The target was a PPM-type phosphatase domain-containing protein from Moorella.

Target sequence (its residues carry no prefix below): MTLYSQHKIGASGWQVWGCWRPRHGCTVGGDFCYIGGYKENSLLVACVDVLGHGEEAYRSLERIQSVIEKGGESLVDIFHNIETTAFHLRGCALFLGKLEKRFLEYILVGNIRAWIINPGDIDCLLGQSGVVGGRRIVPALRRVQLGEQSMLLTCSDGIKRSFFPGNLPRQWWWDDGLAIICSILEEFGIGEDDASIIMGRRW

Starting antibody Fv (heavy chain H: and light chain L:, each numbered sequentially): VH: EVQLQQSGAELVKPGASVKLSCKASGYTYTYYGIYWVKQRPGQGPEWIGEILIEKEVTKFNEKFKSKATLTVDKSSSTAYIQLSSLTSEDSAVYYCSSDVTTEPTDERKTYWGQGTTLTVSS VL: DVVMTQTPKFLLVSAGDRVTITCKASQSVSDNLAWYQQKPGQSPKLLIYYASNRATGVPDRFTGSGYGTDFTFTISAVQAEDLAVYFCQQDLGFVATFGGGTKLEIK

This is the structural model for those sequences.
Amino acid sequence: MTLYSQHKIGASGWQVWGCWRPRHGCTVGGDFCYIGGYKENSLLVACVDVLGHGEEAYRSLERIQSVIEKGGESLVDIFHNIETTAFHLRGCALFLGKLEKRFLEYILVGNIRAWIINPGDIDCLLGQSGVVGGRRIVPALRRVQLGEQSMLLTCSDGIKRSFFPGNLPRQWWWDDGLAIICSILEEFGIGEDDASIIMGRRW
Amino acid sequence: EVQLQQSGAELVKPGASVKLSCKASGYTYTYYGIYWVKQRPGQGPEWIGEILIEKEVTKFNEKFKSKATLTVDKSSSTAYIQLSSLTSEDSAVYYCSSDVTTEPTDERKTYWGQGTTLTVSS
Amino acid sequence: DVVMTQTPKFLLVSAGDRVTITCKASQSVSDNLAWYQQKPGQSPKLLIYYASNRATGVPDRFTGSGYGTDFTFTISAVQAEDLAVYFCQQDLGFVATFGGGTKLEIK
């Protein structure tokens, strides 16, 4: 079992955990979670799902990961750098977010799912069709207001479509963050696919 | 308004090379690509390859990788395809095209040149 | 590469008839599928994108449906000006690929 994880605490009062693994039987894959410090006391959060699996998907992922780690002036700049890098590699689905105290700015392309979980409701975040690195996409930079008890959840298509965060007890979401997302990955992960999940919560 | 204007018809001998042009105008977005399509009569179109104008990065259908070279002159916003070692199988109409998906409606904008007929005389 | 298998290759119909054209992809392309119309002597024109979205200015009689590998294009009541070759196209993968085309003729 090959399982990767990351945890970051941001100055804006956010904690973010990522958990990802290749498809069963592989040591590497096309899924990756990125969490890092970014401008104005924000966190840069990315969920990347490269087309395919195994070593070829991983080689494309390594190049994309390097672009994300370098950052940029804005989410749109980072997006264009990812798109240019993916152009002659395997393309990807992408969630790319700037998580701030009171709001999230994001770009979402492809079949990655994302939600803002609030005490009284769950908002499914709107994305764009396509593949980053395929047909050219003018990114839609979207903004969502965050409350004091808002949580961010995003996952690749390696997590079963039957998974919906509203089906889980509210008390469950306040457990250890890494334990939560690793449990989701274990219970709802598709063994034949690379899988990844990111959760953000106030600290 | 975006327009793609292609060069005129070409008649060439087998074994030669030819360079076809596609001049783009009306773009307000600098991160666009131009791709090329080959179409023989009675056959479906074939995607040859694409060039991203700003970074001059290319990709190719493997079938055409040794046949076609894509370049751009950024100052004139003109993309080029050079076809080498021509045979009768290269006789076709060649189109340039550009596609982009835009916000807010996720609307696809598609632009096509008028096509350039290439005839390789046997 | 994703192979697009388009059927039928040829249709001869009367004005007012319903036309159905199908494309099958060799692997899933999710909704990354477009339909083009090419009238004689003209460049292709986009009719449908993302499987079911009608491009701006395309009449309501043209519709598309499908997801994954199986896609359908329908003309609900064919008109004389619909004489053309129709192509599907996928562009989820590294290389965009087209179907072989369907030539539509009107009696």
């Amino acid at each position: 079992m090959t399982l990767y994880s990351q945890h970051k605490i941001g100055a804006s009062g956010w904690q973010v955990w990522g958990c990802w693994r290749p498809r069963h039987g592989c040591t590497v894959g096309g899924d990756f979670c990125y969490i890092g410090g970014y401008k104005e006391n924000s966190l840069l959060v990315a969920c990347v799902d490269v087309l395919g699996h195994g070593e070829e998907a991983y080689r494309s992922l390594e190049r994309i990961q390097s672009v994300i780690e370098k950052g940029g002036e804005s989410l749109v700049d980072i997006f264009h750098n990812i798109e240019t890098t993916a152009f002659h590699l395997r393309g990807c689905a992408l969630f790319l977010g700037k998580l701030e105290k009171r709001f999230l700015e994001y770009i979402l392309v492809g079949n990655i799912r994302a939600w803002i979980i609030n005490p009284g409701d769950i908002d499914c975040l709107l994305g764009q069709s396509g593949v980053v690195g395929g047909r050219r996409i003018v990114p839609a930079l979207r903004r969502v207001q965050l409350g004091e008890q808002s949580m961010l959840l995003t996952c690749s298509d390696g997590i079963k479509r039957s998974f919906f965060p509203g089906n889980l007890p509210r008390q469950w979401w306040w457990d250890d963050g890494l334990a939560i997302i690793c449990s989701i990955l274990e219970e709802f992960g598709i063994g034949e696919d690379d899988a990844s999940i990111i959760m953000g919560r106030r600290w | 308004e975006v327009q793609l204007q292609q060069s005129g018809a070409e008649l060439v001998k087998p074994g030669a090379s030819v360079k076809l042009s596609c001049k783009a105008s009306g773009y307000t977005y600098t991160y666009y690509g131009i791709y090329w399509v080959k179409q023989r009569p009675g056959q479906g179109p074939e995607w040859i390859g694409e060039i991203l104008i700003e970074k001059e990065v290319t990709k190719f259908n493997e079938k055409f990788k040794s046949k076609a070279t894509l370049t751009v002159d950024k100052s004139s916003s003109t993309a080029y395809i050079q076809l080498s070692s021509l045979t009768s199988e290269d006789s076709a109409v060649y189109y340039c095209s550009s596609d982009v998906t835009t916000e807010p409606t996720d609307e696809r904008k598609t632009y096509w040149g008028q096509g350039t007929t290439l005839t390789v005389s046997s | 590469d994703v192979v697009m298998t388009q059927t039928p290759k040829f249709l001869l119909v009367s004005a007012g008839d319903r036309v159905t054209i199908t494309c099958k992809a060799s692997q899933s392309v999710s909704d990354n599928l477009a339909w083009y119309q090419q009238k004689p002597g003209q460049s292709p024109k986009l009719l449908i994108y993302y499987a079911s979205n009608r491009a701006t200015g395309v009449p309501d009689r043209f519709t598309g449906s499908g997801y994954g590998t199986d896609f359908t294009f329908t003309i609900s009541a064919v008109q004389a000006e619909d004489l053309a070759v129709y192509f599907c196209q996928q562009d989820l993968g590294f290389v965009a690929t087209f179907g072989g085309g369907t030539k539509l003729e009107i009696k």

All structures and binding effects described here were predicted by computation, and none was measured in a lab.

## Round 1: CDR-H2

Scored H:L52D + H:K59I. Verdict: a large predicted loss against the starting design, the initial baseline. H:Leu52 had packed against Phe87 and Arg136, while H:Lys59 also lay against Phe87. The variant could not be placed reliably on the target. Putting a carboxylate beside an aromatic ring may have been costly, but the two effects could not be separated.

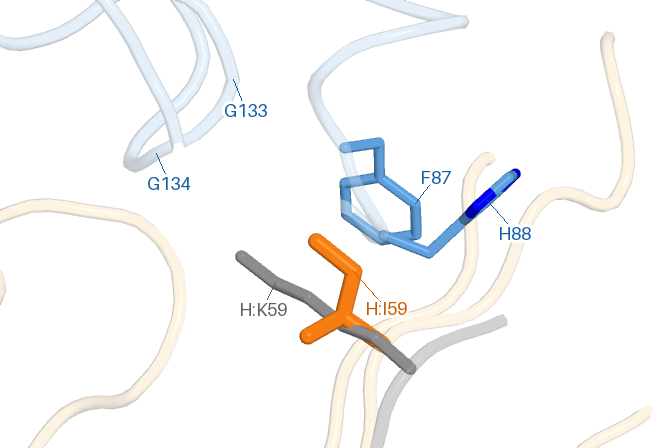
H:K59I overlaid on the baseline pose near Phe87 and His88, with the old side chain gray, the new one orange and target residues blue. These views use one predicted model apiece and draw its polar contacts as dashes; the text counts only contacts that most of the models share.

## Round 2: All three heavy-chain loops

In terms of predicted binding, H:Y31L + H:V57E + H:R108K was a big step backward. H:Tyr31 had rested on His80, H:Val57 on Phe87 and His88, and H:Arg108 against the like-charged Arg135. No dependable pose emerged. Plausibly, glutamate suited the two rings less well than a compact hydrophobic valine did, and lysine left the charge repulsion unresolved.

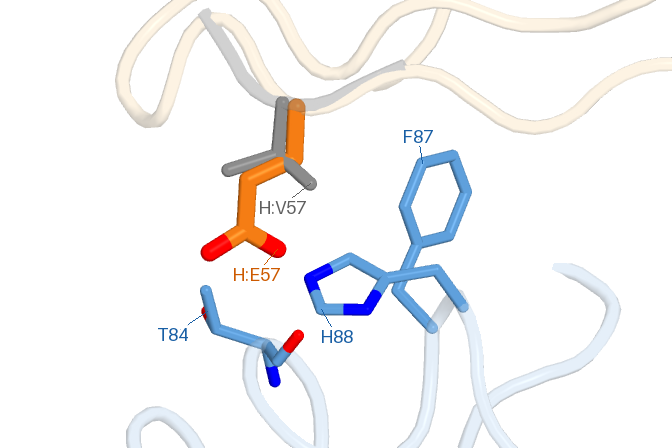
H:V57E overlaid on the baseline pose beside Thr84, Phe87 and His88.

## Round 3: CDR-H3 and CDR-L3

The computed effect of H:D106S + L:F94E was strongly unfavorable. H:Asp106 had packed on Gln128 and hydrogen-bonded to both the side chain and backbone of Ser129, whereas L:Phe94 only grazed Leu89. The variant's placement was uncertain. Serine, being shorter and neutral, may have been unable to replace that pair of bonds.

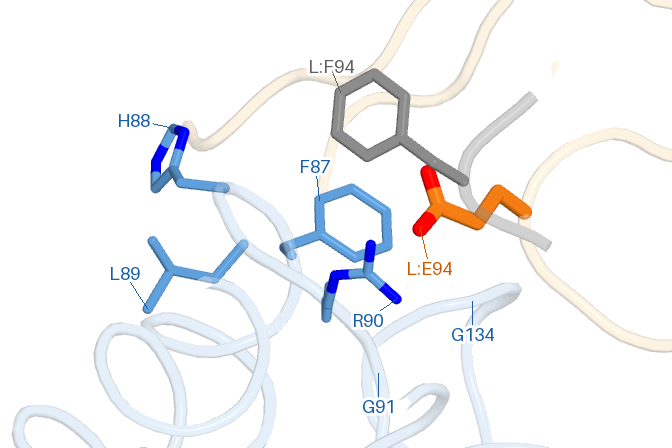
L:F94E with target residues Phe87, His88 and Leu89.

## Round 4: CDR-H3 and CDR-L1

Scored H:T102G + L:S30E. Verdict: a predicted gain, and the pair became the baseline. H:Thr102 had brushed Val138, and the glycine brushed both Val138 and Gln128. L:Ser30 had no consistent partner, and the glutamate just reached Leu51. Glycine may have let the loop settle more comfortably, but such faint contacts did not explain the result.

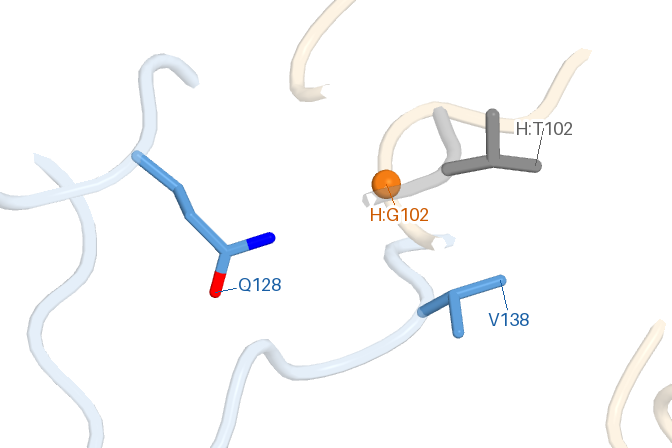
H:T102G near Gln128 and Val138.

## Round 5: CDR-H1 and CDR-L1

For modelled binding, H:Y32E + L:E30V fell far behind the baseline. H:Tyr32 had made only glancing contact with Arg136, as had L:Glu30 with Leu51, yet the variant had no reliable pose. Those contacts offered little explanation, though the tyrosine might have been supporting the antibody's own loops.

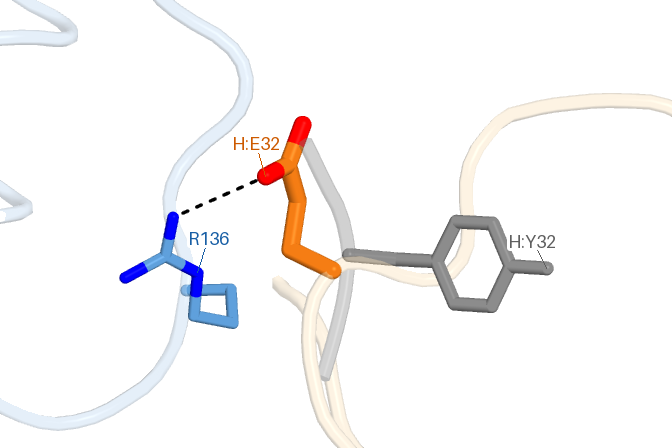
H:Y32E beside Arg136.

## Round 6: CDR-H3 and CDR-L3

H:E103M + H:R108L + L:G93S had a favorable predicted effect, and all three were carried forward. H:Glu103 had packed on Val138, while the methionine packed on Ala140. H:Leu108 kept the arginine's packing against Arg135 without its positive charge. Neither residue at L:93 touched the target steadily.

Elsewhere, H:Asp99 regained a salt bridge to Arg135 seen in the starting design, while L:Tyr50 lost its contacts with Arg135 and its hydrogen bond to the Gly130 backbone. Relief of repulsion was a reasonable explanation for the gain, although no substitution was tested alone.

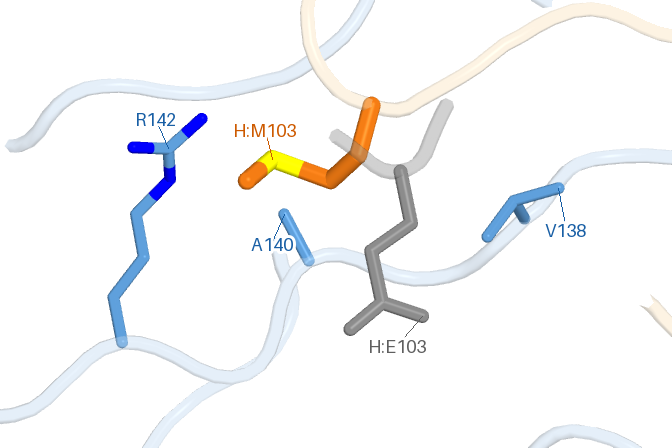
H:E103M with Val138, Ala140 and Arg142.

## Round 7: CDR-H1 and CDR-H3

Scored H:Y31V + H:G33L + H:D106P. Verdict: a heavy predicted loss. In the baseline, H:Tyr31 lay on His80, H:Gly33 skimmed Arg136, and H:Asp106 made its two hydrogen bonds to Ser129. The variant found no convincing pose. Proline's side chain cannot make those bonds, valine offers less surface than tyrosine, and leucine may have crowded the space at H:33.

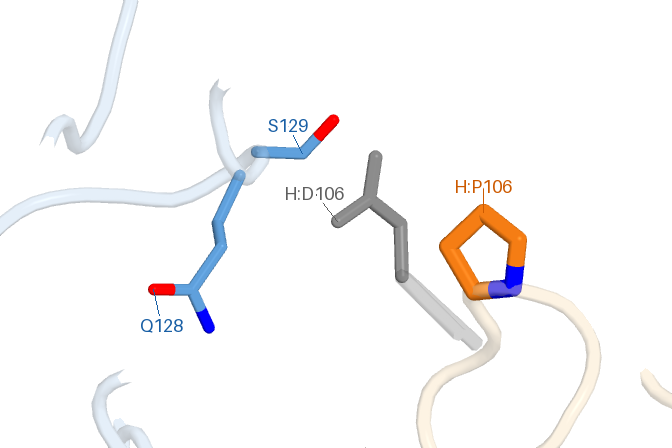
H:D106P overlaid on the baseline pose next to Gln128 and Ser129.

## Round 8: CDR-H1 and CDR-L3

In terms of expected binding, H:Y29W + L:L92F was a major setback. H:Tyr29 had packed on His80, Val138 and Pro139 and hydrogen-bonded to His80 and the Ile137 backbone. L:Leu92 had packed on Leu51. With no trustworthy pose, I could only suspect that the lost hydroxyl or the added bulk spoiled a close fit.

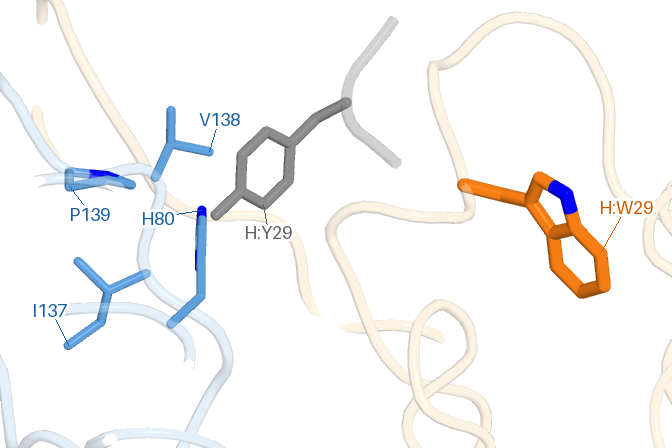
H:Y29W overlaid on the baseline pose among His80, Ile137, Val138 and Pro139.

## Round 9: CDR-H1 and CDR-H3

The modelled effect of H:Y31F + H:D99G was very unfavorable. H:Phe31 kept the tyrosine's packing on His80 and added packing and a backbone hydrogen bond to Arg136. H:Gly99, however, gave up the aspartate's salt bridge and only grazed Arg135 and Arg136.

L:Gln89 gained a hydrogen bond to Arg135, but L:Glu30 came near the like-charged Asp157, H:Tyr29 left Pro139, and H:Lys55 lost its hydrogen bond to Asn81. Removing a countercharge for Arg135 probably contributed, though the missing tyrosine hydroxyl could also have mattered.

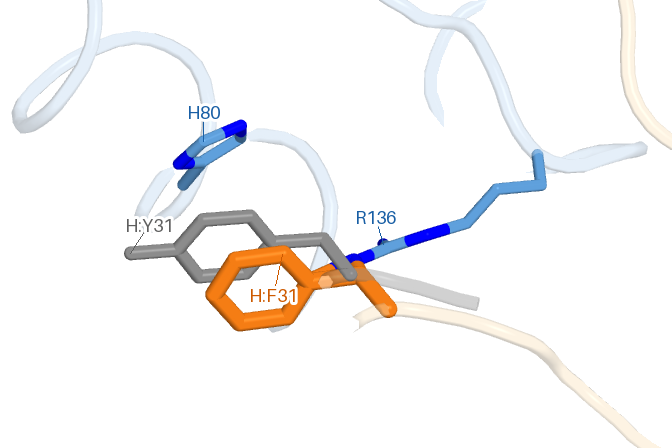
H:Y31F with His80 and Arg136.

## Round 10: CDR-H1, CDR-L2 and CDR-L3

Scored H:Y32Q + L:Y50W + L:D91R. Verdict: a predicted loss. The light touch at H:32 moved from Arg136 to Val138, and L:Trp50 packed on Ser129, which the tyrosine had only skimmed. L:Arg91 still packed on Arg135 but replaced a salt bridge with a like-charge pairing, a likely liability.

The pose also shifted. H:Tyr29 lost its hold on His80 and Ile137 and joined H:Tyr31 against Val76, while H:Tyr31 hydrogen-bonded to Asp77.

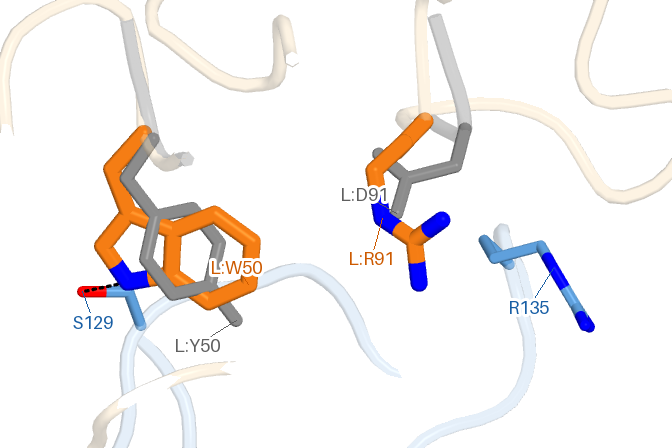
L:Y50W + L:D91R near Ser129 and Arg135, with the old binder overlaid on the new pose.

## Round 11: CDR-H1

As far as predicted binding went, H:Y29H + H:Y31G was much worse than the baseline. H:His29 retained only the Val138 packing from the tyrosine's network, and H:Gly31 lost His80 and merely brushed Arg136. H:Lys55 again lost its bond to Asn81, and L:Glu30 approached Asp157. Stripping both tyrosines away from His80 seemed the likeliest cause.

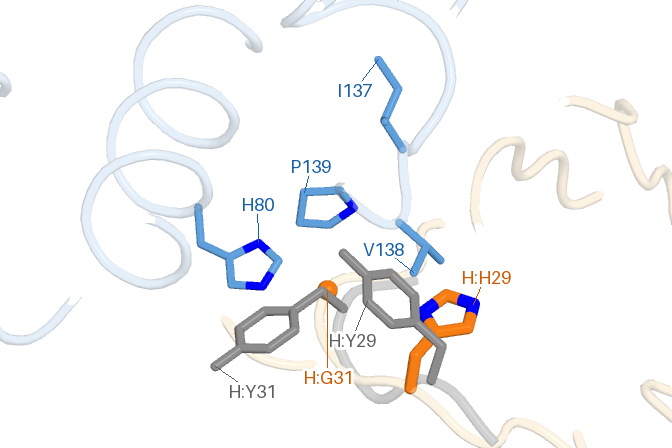
H:Y29H + H:Y31G with His80, Ile137, Val138 and Pro139.

## Round 12: CDR-L2 and CDR-L3

The computed effect of L:Y50D + L:L92I was favorable, making this the new baseline. L:Tyr50 had only lightly touched Ser129 and Gly130, whereas the aspartate formed a salt bridge with Arg135. L:Ile92 preserved the leucine's packing on Leu51.

H:Thr101 gained packing on Arg135, while H:Asp99 lost its salt bridge to that residue and L:Asp91 lost its packing there. Arg135 had thus traded partners, perhaps for a better-placed carboxylate, though the isoleucine may also have helped.

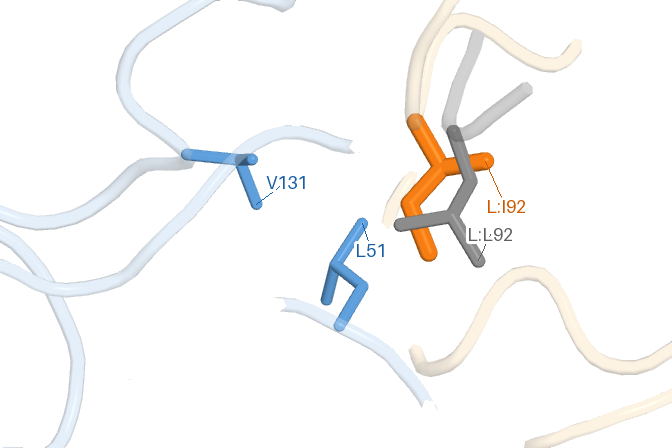
L:L92I beside Leu51 and Val131.

## Round 13: CDR-H1 and CDR-H2

Scored H:G33D + H:L52S. Verdict: a large predicted loss, with no reliable pose. H:Gly33 had just touched Arg136, and H:Leu52 had packed on both Arg136 and Phe87. Aspartate near an arginine looks attractive, but there may have been no room for it, and serine offered little of leucine's nonpolar surface.

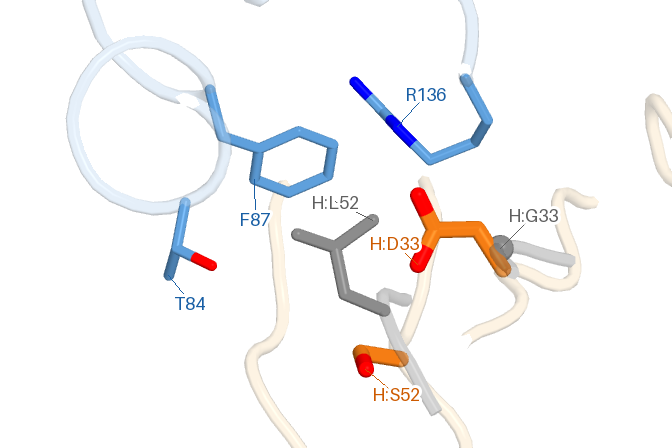
H:G33D + H:L52S overlaid on the baseline pose near Thr84, Phe87 and Arg136.

## Round 14: CDR-H1 and CDR-H2

In terms of modelled binding, H:Y32S + H:T58V + H:K59A was a long step back. H:Tyr32 had grazed Arg136, and the H:Thr58 backbone had hydrogen-bonded to His88. H:Lys59 had packed on Phe87 and bonded to its backbone. The variant could not be positioned with confidence. Alanine, like isoleucine in round 1, lacked lysine's reach and amino group, which may have mattered in both.

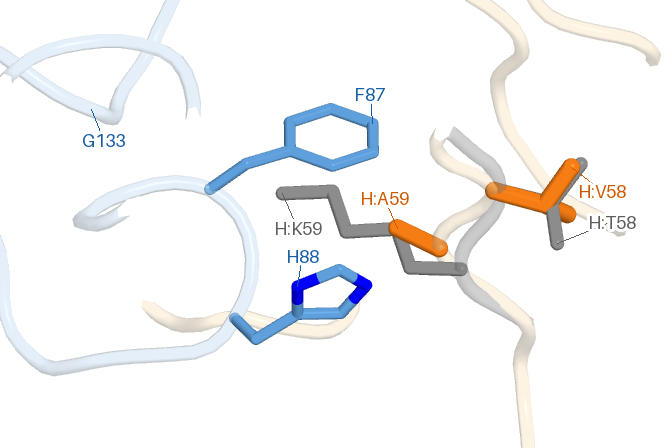
H:T58V + H:K59A overlaid on the baseline pose by Phe87, His88 and Gly133.

## Round 15: CDR-H2

The predicted effect of H:L52V + H:K55S was strongly unfavorable. H:Val52 still packed on Phe87 and Arg136, as leucine had. H:Ser55 made no steady contact, whereas lysine had hydrogen-bonded to Asn81 and packed on Thr84. The visible damage was therefore at H:55, though the shorter valine may also have fitted less snugly.

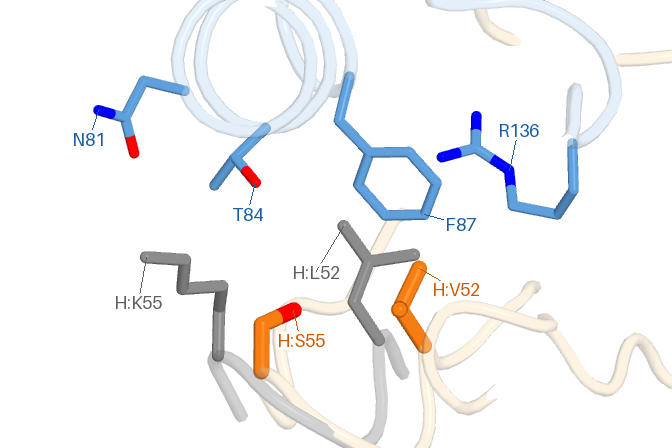
H:L52V + H:K55S with Asn81, Thr84, Phe87 and Arg136.

## The best design and what the predictions favored

The round 12 design finished best, with a confidently modelled interface and far better predicted binding than the start. It carried H:T102G + H:E103M + H:R108L + L:S30E + L:Y50D + L:L92I + L:G93S.

Final sequence: VH: EVQLQQSGAELVKPGASVKLSCKASGYTYTYYGIYWVKQRPGQGPEWIGEILIEKEVTKFNEKFKSKATLTVDKSSSTAYIQLSSLTSEDSAVYYCSSDVTGMPTDELKTYWGQGTTLTVSS VL: DVVMTQTPKFLLVSAGDRVTITCKASQSVEDNLAWYQQKPGQSPKLLIYDASNRATGVPDRFTGSGYGTDFTFTISAVQAEDLAVYFCQQDISFVATFGGGTKLEIK

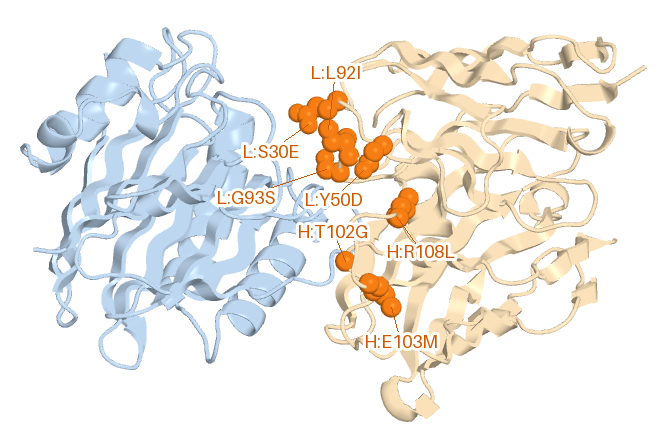
The final complex, with the target pale blue, the binder pale orange and side chains that differ from the start as orange spheres.

Because substitutions always came in groups, the preferences at single positions remained inferences. Around Arg135, the predictions favored acidic partners at L:50 and L:91, with neutral packing from H:Leu108. Nearby, H:Glu50 paired with Arg136 and H:Val100 packed against it. H:Thr101 made backbone-to-backbone hydrogen bonds with Arg136 and Val138, H:Met103 ended up on Val138, and H:Asp106 supplied the acceptor for Ser129.

On the target's helix, they favored tyrosines at H:29 and H:31 against His80, and nonpolar H:Leu52 and H:Val57 against Phe87. Long lysines at H:55 and H:59 combined packing with hydrogen bonds to Asn81 and the Phe87 backbone. From the light chain, L:Phe94 packed on His88, and an aliphatic residue at L:92 covered Leu51.

The changes to avoid, on these predictions, were positive charge beside Arg135, acids replacing the nonpolar contacts with Phe87, and shortening either lysine. Every variant that altered H:Tyr29, H:Tyr31, H:Leu52 or H:Asp106 also lost ground, as did those changing H:Tyr32 or H:Gly33, even though these last two scarcely met the target.